# Nanobody contacts on holo-[acyl-carrier-protein] synthase from Ignavibacteriota

Target sequence: MVEGVGIDIIEVSRIQKSIEDYGELFKDKVFTREEKAYCSEKPFPYQHYAARFAAKEAFSKATGTGWNDTFSWQEVEVINEASGKPYLRLRGLALKNVGRKRVFLSLSHSGDYVAAVVVIEG
Starting nanobody sequence: DVQLVESGGGSVQAGGSLRLSCAASGKLSSSYAMGWFRQAPGKEREGVAAGNRRTGETYYADSVKGRFTVSLDNAENTVYLQMNSLKPEDTALYYCAADRSSVQSLFVRKEADYWGQGTQVTVSS

This is the structural model for those sequences.
């Protein structure tokens, strides 16, 4: 049974601007070391950063709890399979919040926009 | 409803200091982040500094890091911005903002549940 759905849409240019304006502090707070490595080796790294930001926002909305002290950005990690298929790896309080439920992620990109949908199924 | 009221703006010479304050009137959940944005004439509004009221975590734009300090008084629902070593490029209308999302999301989206009216800061060379 679906127990939560979250969606987020963000402009790639907003993520690029935020990285430029807030530097490594922004990247270090939002993205894991593995995520930064993955995104930075891509020809268009800001699109991949934007996708990860949107995915984590969508997850936060799907839980119904939000970010505020329930879990951190670092506990929700976007991983790509060899096929390119993305999924969420959860740790800490994010994992405890989900428990035994299944979490699904879908990403899409069009022009300057990235969209992420997260479904939590119990 | 919640109203945010800024004070402490004014004119100062380059190298000087100012301290801004923003008080929330009404009930503001402790889950809200509070922070400061600024907008110079002809420029897009940009995030300056913010704090997570629950954790005390602070966040700064690179352009002000080391010069500005944000602090929170949760008992008084007030956020402060201490601005040191002011430069002419810091001249702007400074807005207080409060939002239910994370500080990072507030700065990325530049959208908040509540905005103040703004207080002018002018730094002359």
């Amino acid at each position: 049974m679906v127990e939560g759905v979250g969606i987020d849409i963000i402009e790639v240019s907003r993520i690029q601007k935020s990285i430029e304006d807030y530097g490594e502090l922004f990247k270090d707070k939002v993205f894991t070391r593995e995520e930064k490595a993955y995104c930075s080796e891509k020809p268009f790294p800001y699109q991949h950063y934007a996708a990860r930001f949107a995915a984590k926002e969508a997850f936060s909305k799907a839980t119904g709890t939000g970010w505020n002290d329930t879990f951190s950005w670092q506990e929700v990690e976007v991983i790509n399979e060899a096929s390119g298929k993305p999924y969420l790896r959860l740790r800490g309080l994010a994992l405890k919040n989900v428990g035994r439920k299944r979490v699904f992620l879908s990403l899409s990109h069009s022009g300057d926009y990235v969209a992420a949908v997260v479904v939590i199924e119990g | 409803d919640v109203q945010l009221v800024e004070s402490g703006g004014g004119s100062v010479q380059a190298g000087g200091s100012l301290r801004l304050s923003c008080a929330a009137s009404g009930k503001l959940s402790s889950s809200y982040a509070m922070g400061w944005f600024r907008q110079a004439p002809g420029k897009e509004r940009e995030g300056v500094a913010a704090g997570n009221r629950r954790t005390g975590e602070t966040y700064y734009a690179d352009s002000v890091k080391g010069r500005f300090t944000v602090s929170l008084d949760n008992a008084e629902n007030t956020v402060y911005l201490q601005m040191n070593s002011l430069k002419p490029e810091d001249t702007a209308l400074y807005y207080c903002a409060a939002d239910r999302s994370s500080v990072q999301s507030l700065f990325v989206r530049k959208e908040a549940d509540y905005w103040g009216q703004g207080t002018q800061v002018t730094v002359s060379s």

## The site

The target is an enzyme that attaches the phosphopantetheine arm to acyl carrier protein. The nanobody sits over helical residues Arg14, Tyr22, Phe26, Lys29 and Phe53, bordered by strand residues Asp8 and Ile10 and by a loop at Trp67, Asn68 and Asp69. The surface is mostly greasy and aromatic, with charges around its rim. CDR2 and CDR3 make most of the contacts. Both chains are numbered sequentially, not by an antibody scheme.

Structures and outcomes alike are computed, and no experiment has tested them. Each mutant is compared with the incumbent, the best design so far, which at first is the starting nanobody.

## CDR2 and CDR3 around Tyr22

Introducing R100L into the binder is predicted to lower its affinity for the target. Arg100, in CDR3, makes only a marginal contact with the target's Asn68, and the model cannot place Leu100 with confidence. So slight a contact does not explain the drop. The incumbent keeps Arg100.

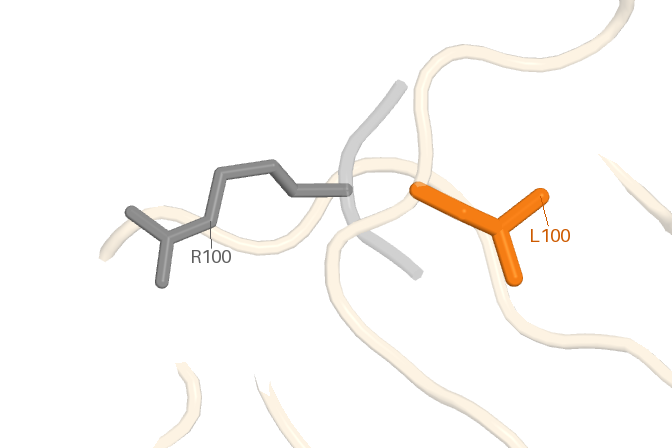
Close-up of R100L, with the old side chain in gray and the new one in orange; no target residue (these are drawn in blue) is close enough to appear. Throughout, dashed lines are the polar contacts of just the one model drawn; the text follows the consensus of the predictions, so the two can differ.

Introduced into this binder, Y59R is expected to be a setback for binding. Tyr59, in CDR2, lies against the target's Tyr22, Leu25, Phe26 and Lys29, whereas Arg59 has no reliable position. A likely reason is that arginine gives up the aromatic ring and brings a positive charge towards Lys29. Tyr59 stays.

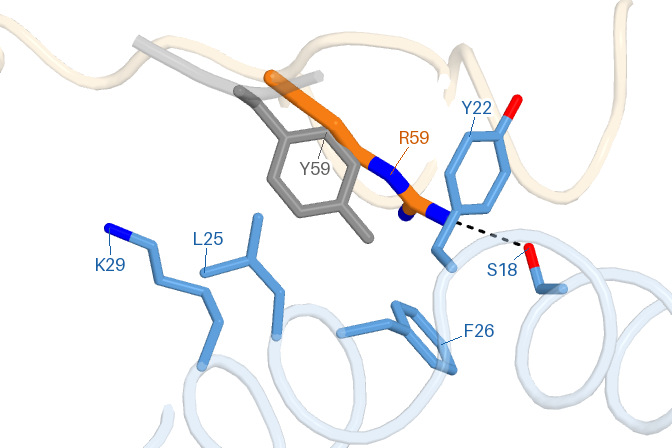
Close-up of Y59R beside target residues Tyr22, Leu25, Phe26 and Lys29.

The F107L mutant is predicted to associate with the target far more readily than the incumbent. Phe107 and Leu107, both in CDR3, pack against the target's Tyr22. Nearby, Val108 gains contact with Arg14, while Ala61 and Asp62 lose theirs with Tyr22. These modest shifts do not account for so large a gain, though a smaller, non-aromatic side chain may simply fit better here. Leu107 is carried forward.

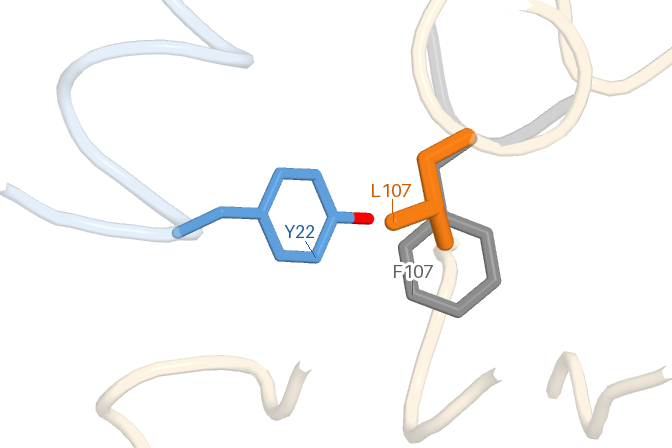
Close-up of F107L beside the target's Tyr22.

## CDR3 between Trp73 and Phe53

In a word, the double change S102R/V108I is predicted to be worse. Ser102 packs against the target's Trp67 and Trp73. Arg102 keeps both, reaches Asn68 and Phe71, and adds hydrogen bonds along that loop. Ile108 loses Val108's contact with Ile10 but gains one with Ser18 and a backbone hydrogen bond to Arg14. The contacts, more numerous than before, do not explain the result, and the pair leaves the blame unassigned. Neither change is kept.

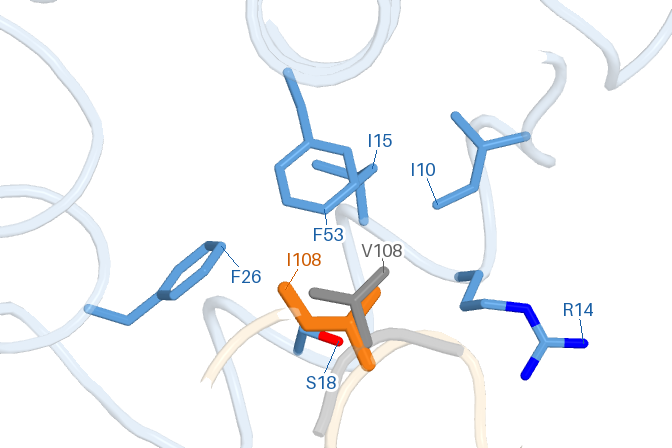
Close-up of V108I beside target residues Ile10, Arg14, Phe26 and Phe53.

Here Q104Y is expected to keep binding about steady. Gln104, in CDR3, touches the target's Phe26, Lys29, Val30 and Trp73, and also hydrogen-bonds to Trp73. Tyr104 touches the same four residues without that bond. The aromatic ring may roughly repay the lost hydrogen bond. The incumbent retains Gln104.

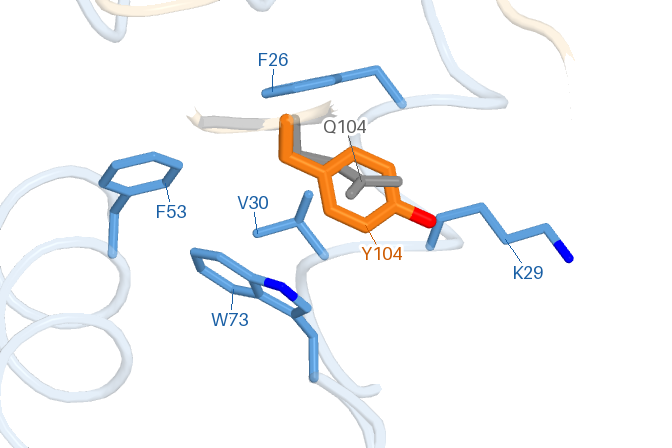
Close-up of Q104Y beside target residues Phe26, Lys29, Val30 and Trp73.

The sequence containing Y59N/V108T is predicted to bind the target much more loosely. Tyr59 covers Leu25, Phe26 and Lys29, but Asn59 touches only Leu25. Thr108 gains a hydrogen bond to Ser18 while losing Val108's contacts with Ile10 and Phe26. The salt bridge between the binder's Glu57 and the target's Lys29 also disappears. Two polar side chains replacing greasy contacts probably suit this surface poorly, though the shares of the two changes are unknown. Both are dropped.

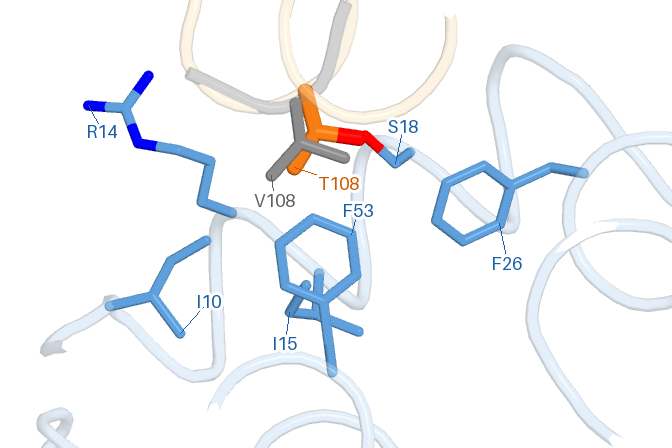
Close-up of V108T beside target residues Ile10, Arg14, Ser18, Phe26 and Phe53.

## The Lys29 contact and the outer edge

Introducing E57K into the binder is predicted to lower its affinity for the target. The binder's Glu57, in CDR2, packs on the target's Lys29 and forms a salt bridge with it; Lys57 makes no lasting contact. The likely reason is charge, since attraction to Lys29 becomes repulsion. Glu57 remains.

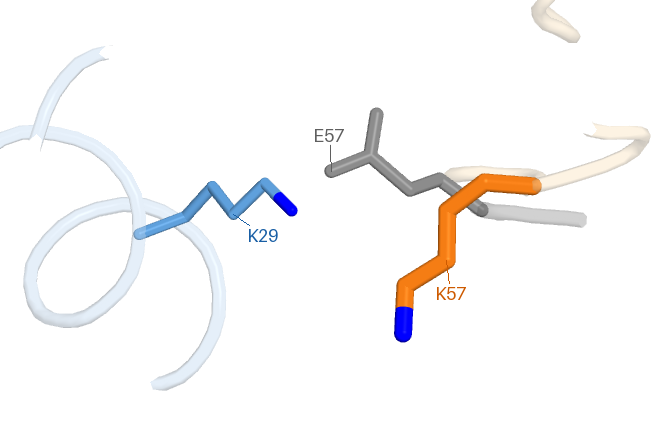
Close-up of E57K beside the target's Lys29.

Introduced into this binder, L107M is expected to be an improvement for binding. Met107 still packs on the target's Tyr22, as Leu107 does, and its backbone now hydrogen-bonds to that residue. Ala61 also touches Tyr22, although Tyr59, Gln104 and Val108 each lose one contact elsewhere. The long, flexible methionine may settle against the tyrosine more easily. Met107 joins the incumbent.

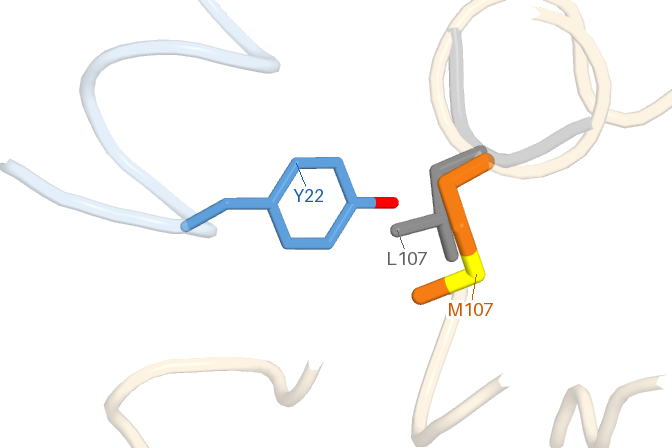
Close-up of L107M beside the target's Tyr22.

The S31R mutant is predicted to associate with the target about as readily as the incumbent. Ser31, in CDR1, has no lasting contact, while the side chain of Arg31 hydrogen-bonds to the backbone of the target's Thr65. Holding a long, mobile side chain in place may cost about what that bond returns. Ser31 stays.

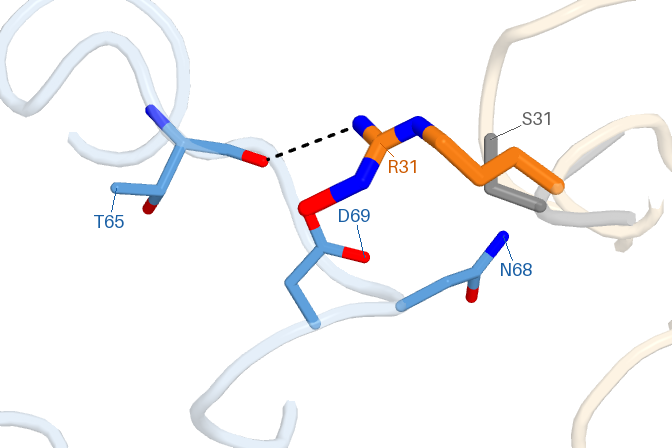
Close-up of S31R beside target residues Thr65, Asn68 and Asp69.

## The Asp8 corner and the Arg14 contact

In a word, the double change Y59F/R109Y is predicted to be better. Phe59 packs on the target's Tyr22 and Phe26, where Tyr59 packs on Phe26 and Lys29. Arg109, in CDR3, forms salt bridges with the target's Asp8 and Glu57. Tyr109 gives these up, but hydrogen-bonds to Asp8 and packs on Ile10, Phe53 and Glu57. Aromatic packing may outweigh the lost charge pairs, though the two changes are not separated. Both enter the incumbent.

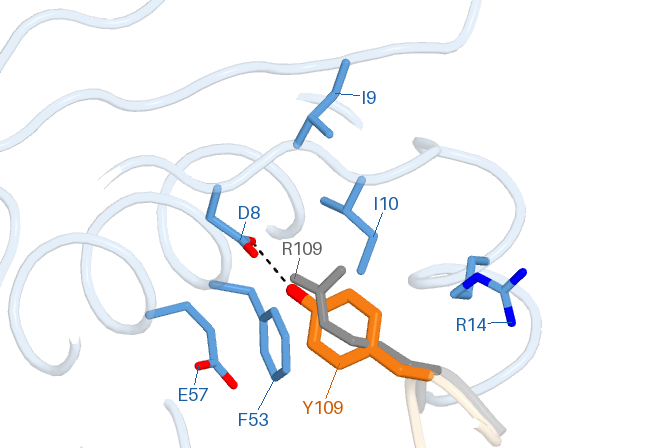
Close-up of R109Y beside target residues Asp8, Ile10, Arg14, Phe53 and Glu57.

Here V108I, now on its own, is expected to lower binding by a wide margin. Val108 and Ile108 both pack on the target's Arg14, Phe26 and Phe53, but the isoleucine mutant loses the backbone hydrogen bond to Arg14. The larger side chain may push the loop out of its best position. Val108 is kept.

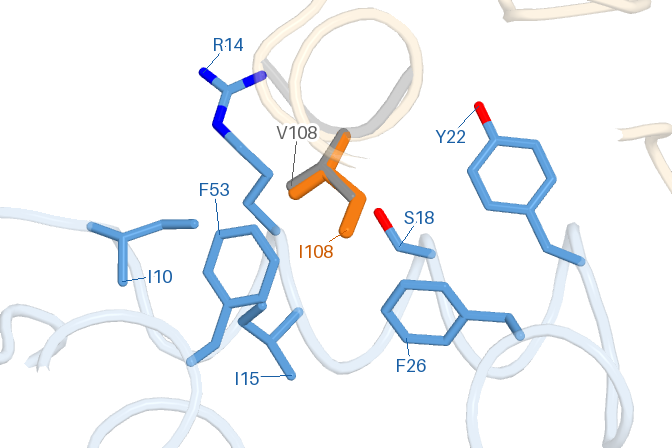
Close-up of V108I beside target residues Ile10, Arg14, Phe26 and Phe53.

The sequence containing S102I is predicted to bind the target much more loosely. Ser102 packs on the target's Trp67, and Ile102 packs on both Trp67 and Trp73. The contacts therefore do not explain the loss; perhaps a bulkier side chain strains the loop in ways they do not show. Ser102 remains.

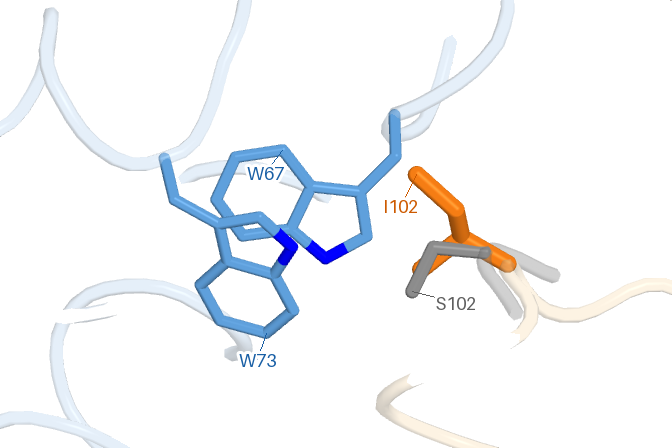
Close-up of S102I beside target residues Trp67 and Trp73.

Introducing V108M into the binder is predicted to lower its affinity for the target sharply. Met108 adds contacts with Ile10, Ile15 and Ser18 to those of Val108, yet the backbone hydrogen bond to Arg14 is gone. As with isoleucine, extra size may disturb the loop, and the wider contact does not make up for it. Val108 stays.

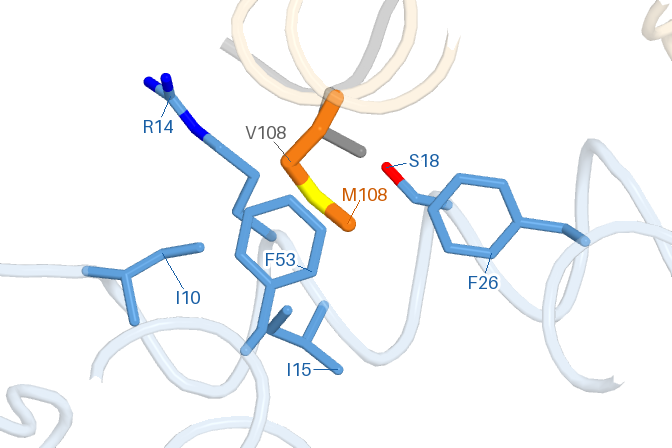
Close-up of V108M beside target residues Ile10, Arg14, Ile15, Ser18, Phe26 and Phe53.

## Tyr22 and the neighboring loops

Introduced into this binder, F59I/M107Y is expected to be a severe setback for binding. Phe59 packs on the target's Tyr22 and Phe26, and Met107 packs on Tyr22 and bonds to it through its backbone. The model places neither replacement with confidence. Disturbing two neighbors that share Tyr22 may loosen this whole patch, but the effects of the two changes cannot be divided. Both are dropped.

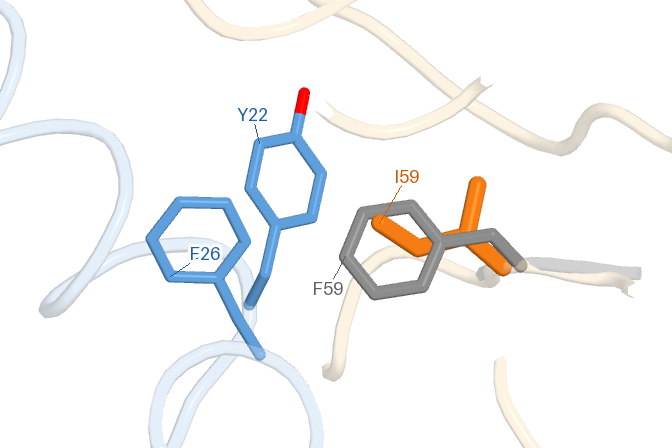
Close-up of F59I beside target residues Tyr22 and Phe26.

The S31A/Y109V mutant is predicted to associate with the target less readily than the incumbent. Position 31 has only a marginal contact with Asn68 before and after. Val109 keeps the backbone hydrogen bond to Arg14 but loses Tyr109's bond to Asp8 and its packing on Ile10, Phe53 and the target's Glu57. Losing the aromatic ring and its hydroxyl is the likelier cause, though the pair is not separated. The incumbent is unchanged.

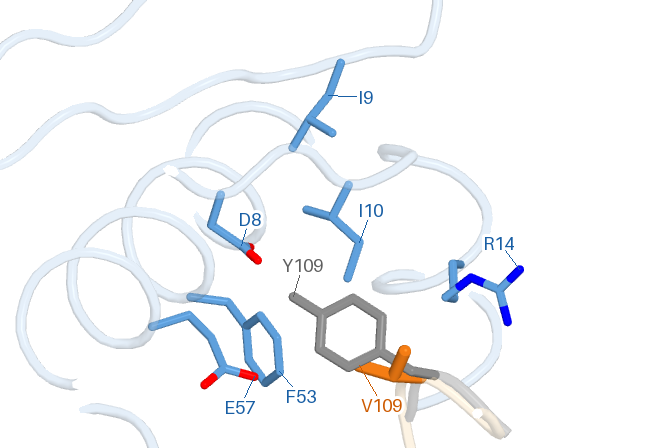
Close-up of Y109V beside target residues Asp8, Ile10, Arg14, Phe53 and Glu57.

In a word, R54A is predicted to be neutral, or close to it. The side chain of Arg54, in CDR2, hydrogen-bonds to the backbone of the target's Asn68, and Ala54 has no lasting contact. A single bond from a flexible side chain at the edge may contribute little. Arg54 stays.

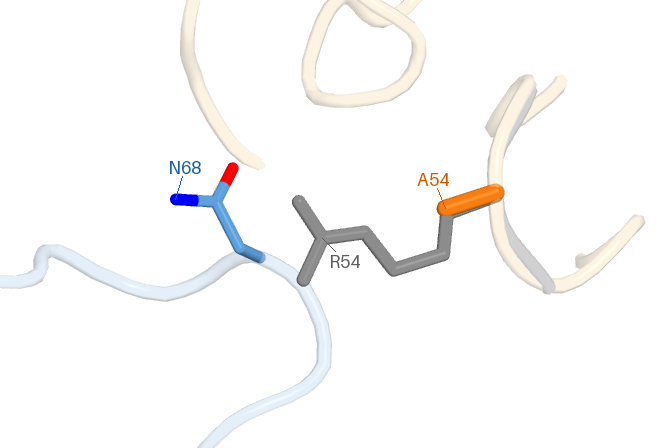
Close-up of R54A beside the target's Asn68.

## CDR3 beside Trp73

Here Q104Y, tried again in the updated incumbent, is expected to raise binding. Gln104 packs on the target's Val30 and Trp73 and hydrogen-bonds to Trp73. Tyr104 loses that bond but also covers Phe26 and Lys29, while Ser102 gains packing and a hydrogen bond at Trp73. The broad aromatic ring probably suits this greasy patch, and the neighboring changes may explain why it helps more than before. Tyr104 is carried forward.

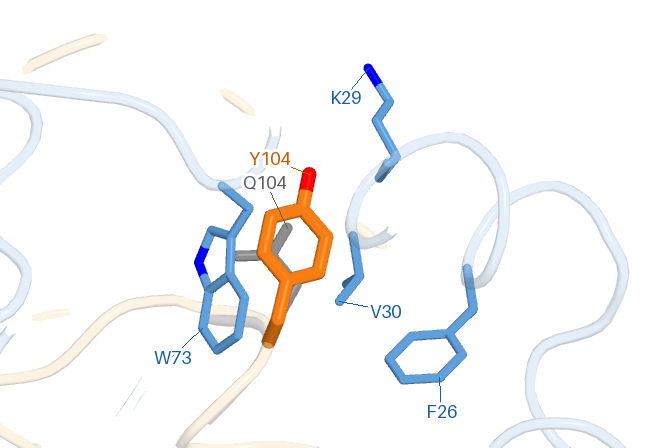
Close-up of Q104Y beside target residues Phe26, Lys29, Val30 and Trp73.

The sequence containing Y104F is predicted to bind the target with about the same tightness. Phe104 packs on the same four residues as Tyr104: Phe26, Lys29, Val30 and Trp73. The ring, rather than the hydroxyl, probably does the work. Tyr104 is kept.

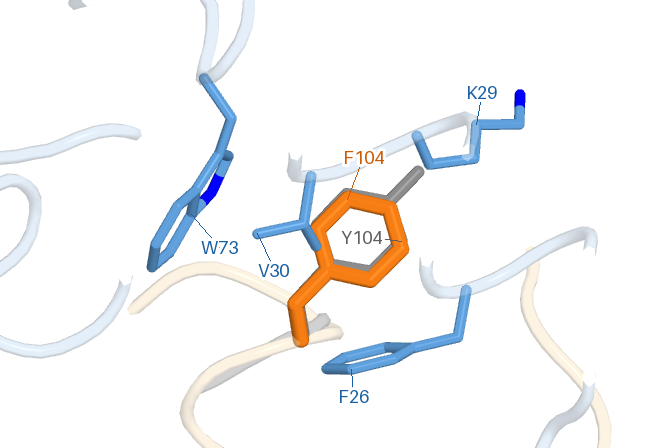
Close-up of Y104F beside target residues Phe26, Lys29, Val30 and Trp73.

## The best design

The overall best is the incumbent carrying Y59F/Q104Y/F107M/R109Y relative to the start, and it is predicted to bind far better than the starting nanobody.

Final nanobody sequence: DVQLVESGGGSVQAGGSLRLSCAASGKLSSSYAMGWFRQAPGKEREGVAAGNRRTGETFYADSVKGRFTVSLDNAENTVYLQMNSLKPEDTALYYCAADRSSVYSLMVYKEADYWGQGTQVTVSS

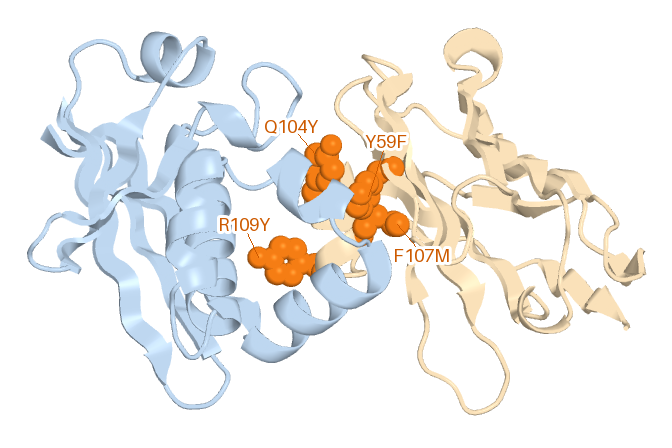
The whole final complex, with the target in pale blue, the binder in pale orange and the side chains that differ from the start shown as orange spheres.

## What this target wants from a binder

The predictions favor a greasy, partly aromatic center held in place by a few polar contacts. Position 107, against the target's Tyr22, favors methionine over leucine and leucine over phenylalanine. Position 108 favors valine: the larger isoleucine and methionine each do much worse alone, and threonine fares badly in a pair.

An aromatic side chain suits position 104, where tyrosine and phenylalanine are about equal, although its benefit over glutamine depends on the surrounding sequence. Position 59 also appears to want an aromatic ring over Tyr22 and Phe26. Arginine is worse there, while the evidence for phenylalanine and against asparagine and isoleucine comes from paired changes. Tyrosine looks suitable at position 109, near Asp8 and Phe53, with the same caution about pairs.

At position 57, a negative charge facing Lys29 is favored and a positive one is not. Position 102 favors small serine over isoleucine, and arginine was tried there only in a losing pair. Arg100 is also best left alone, for reasons the contacts do not reveal. Positions 31 and 54, at the edge, tolerate the single changes tried and offer little to gain.

The main things to avoid are extra bulk at 108, a positive charge at 57 or 59, and judging a change by its number of contacts alone.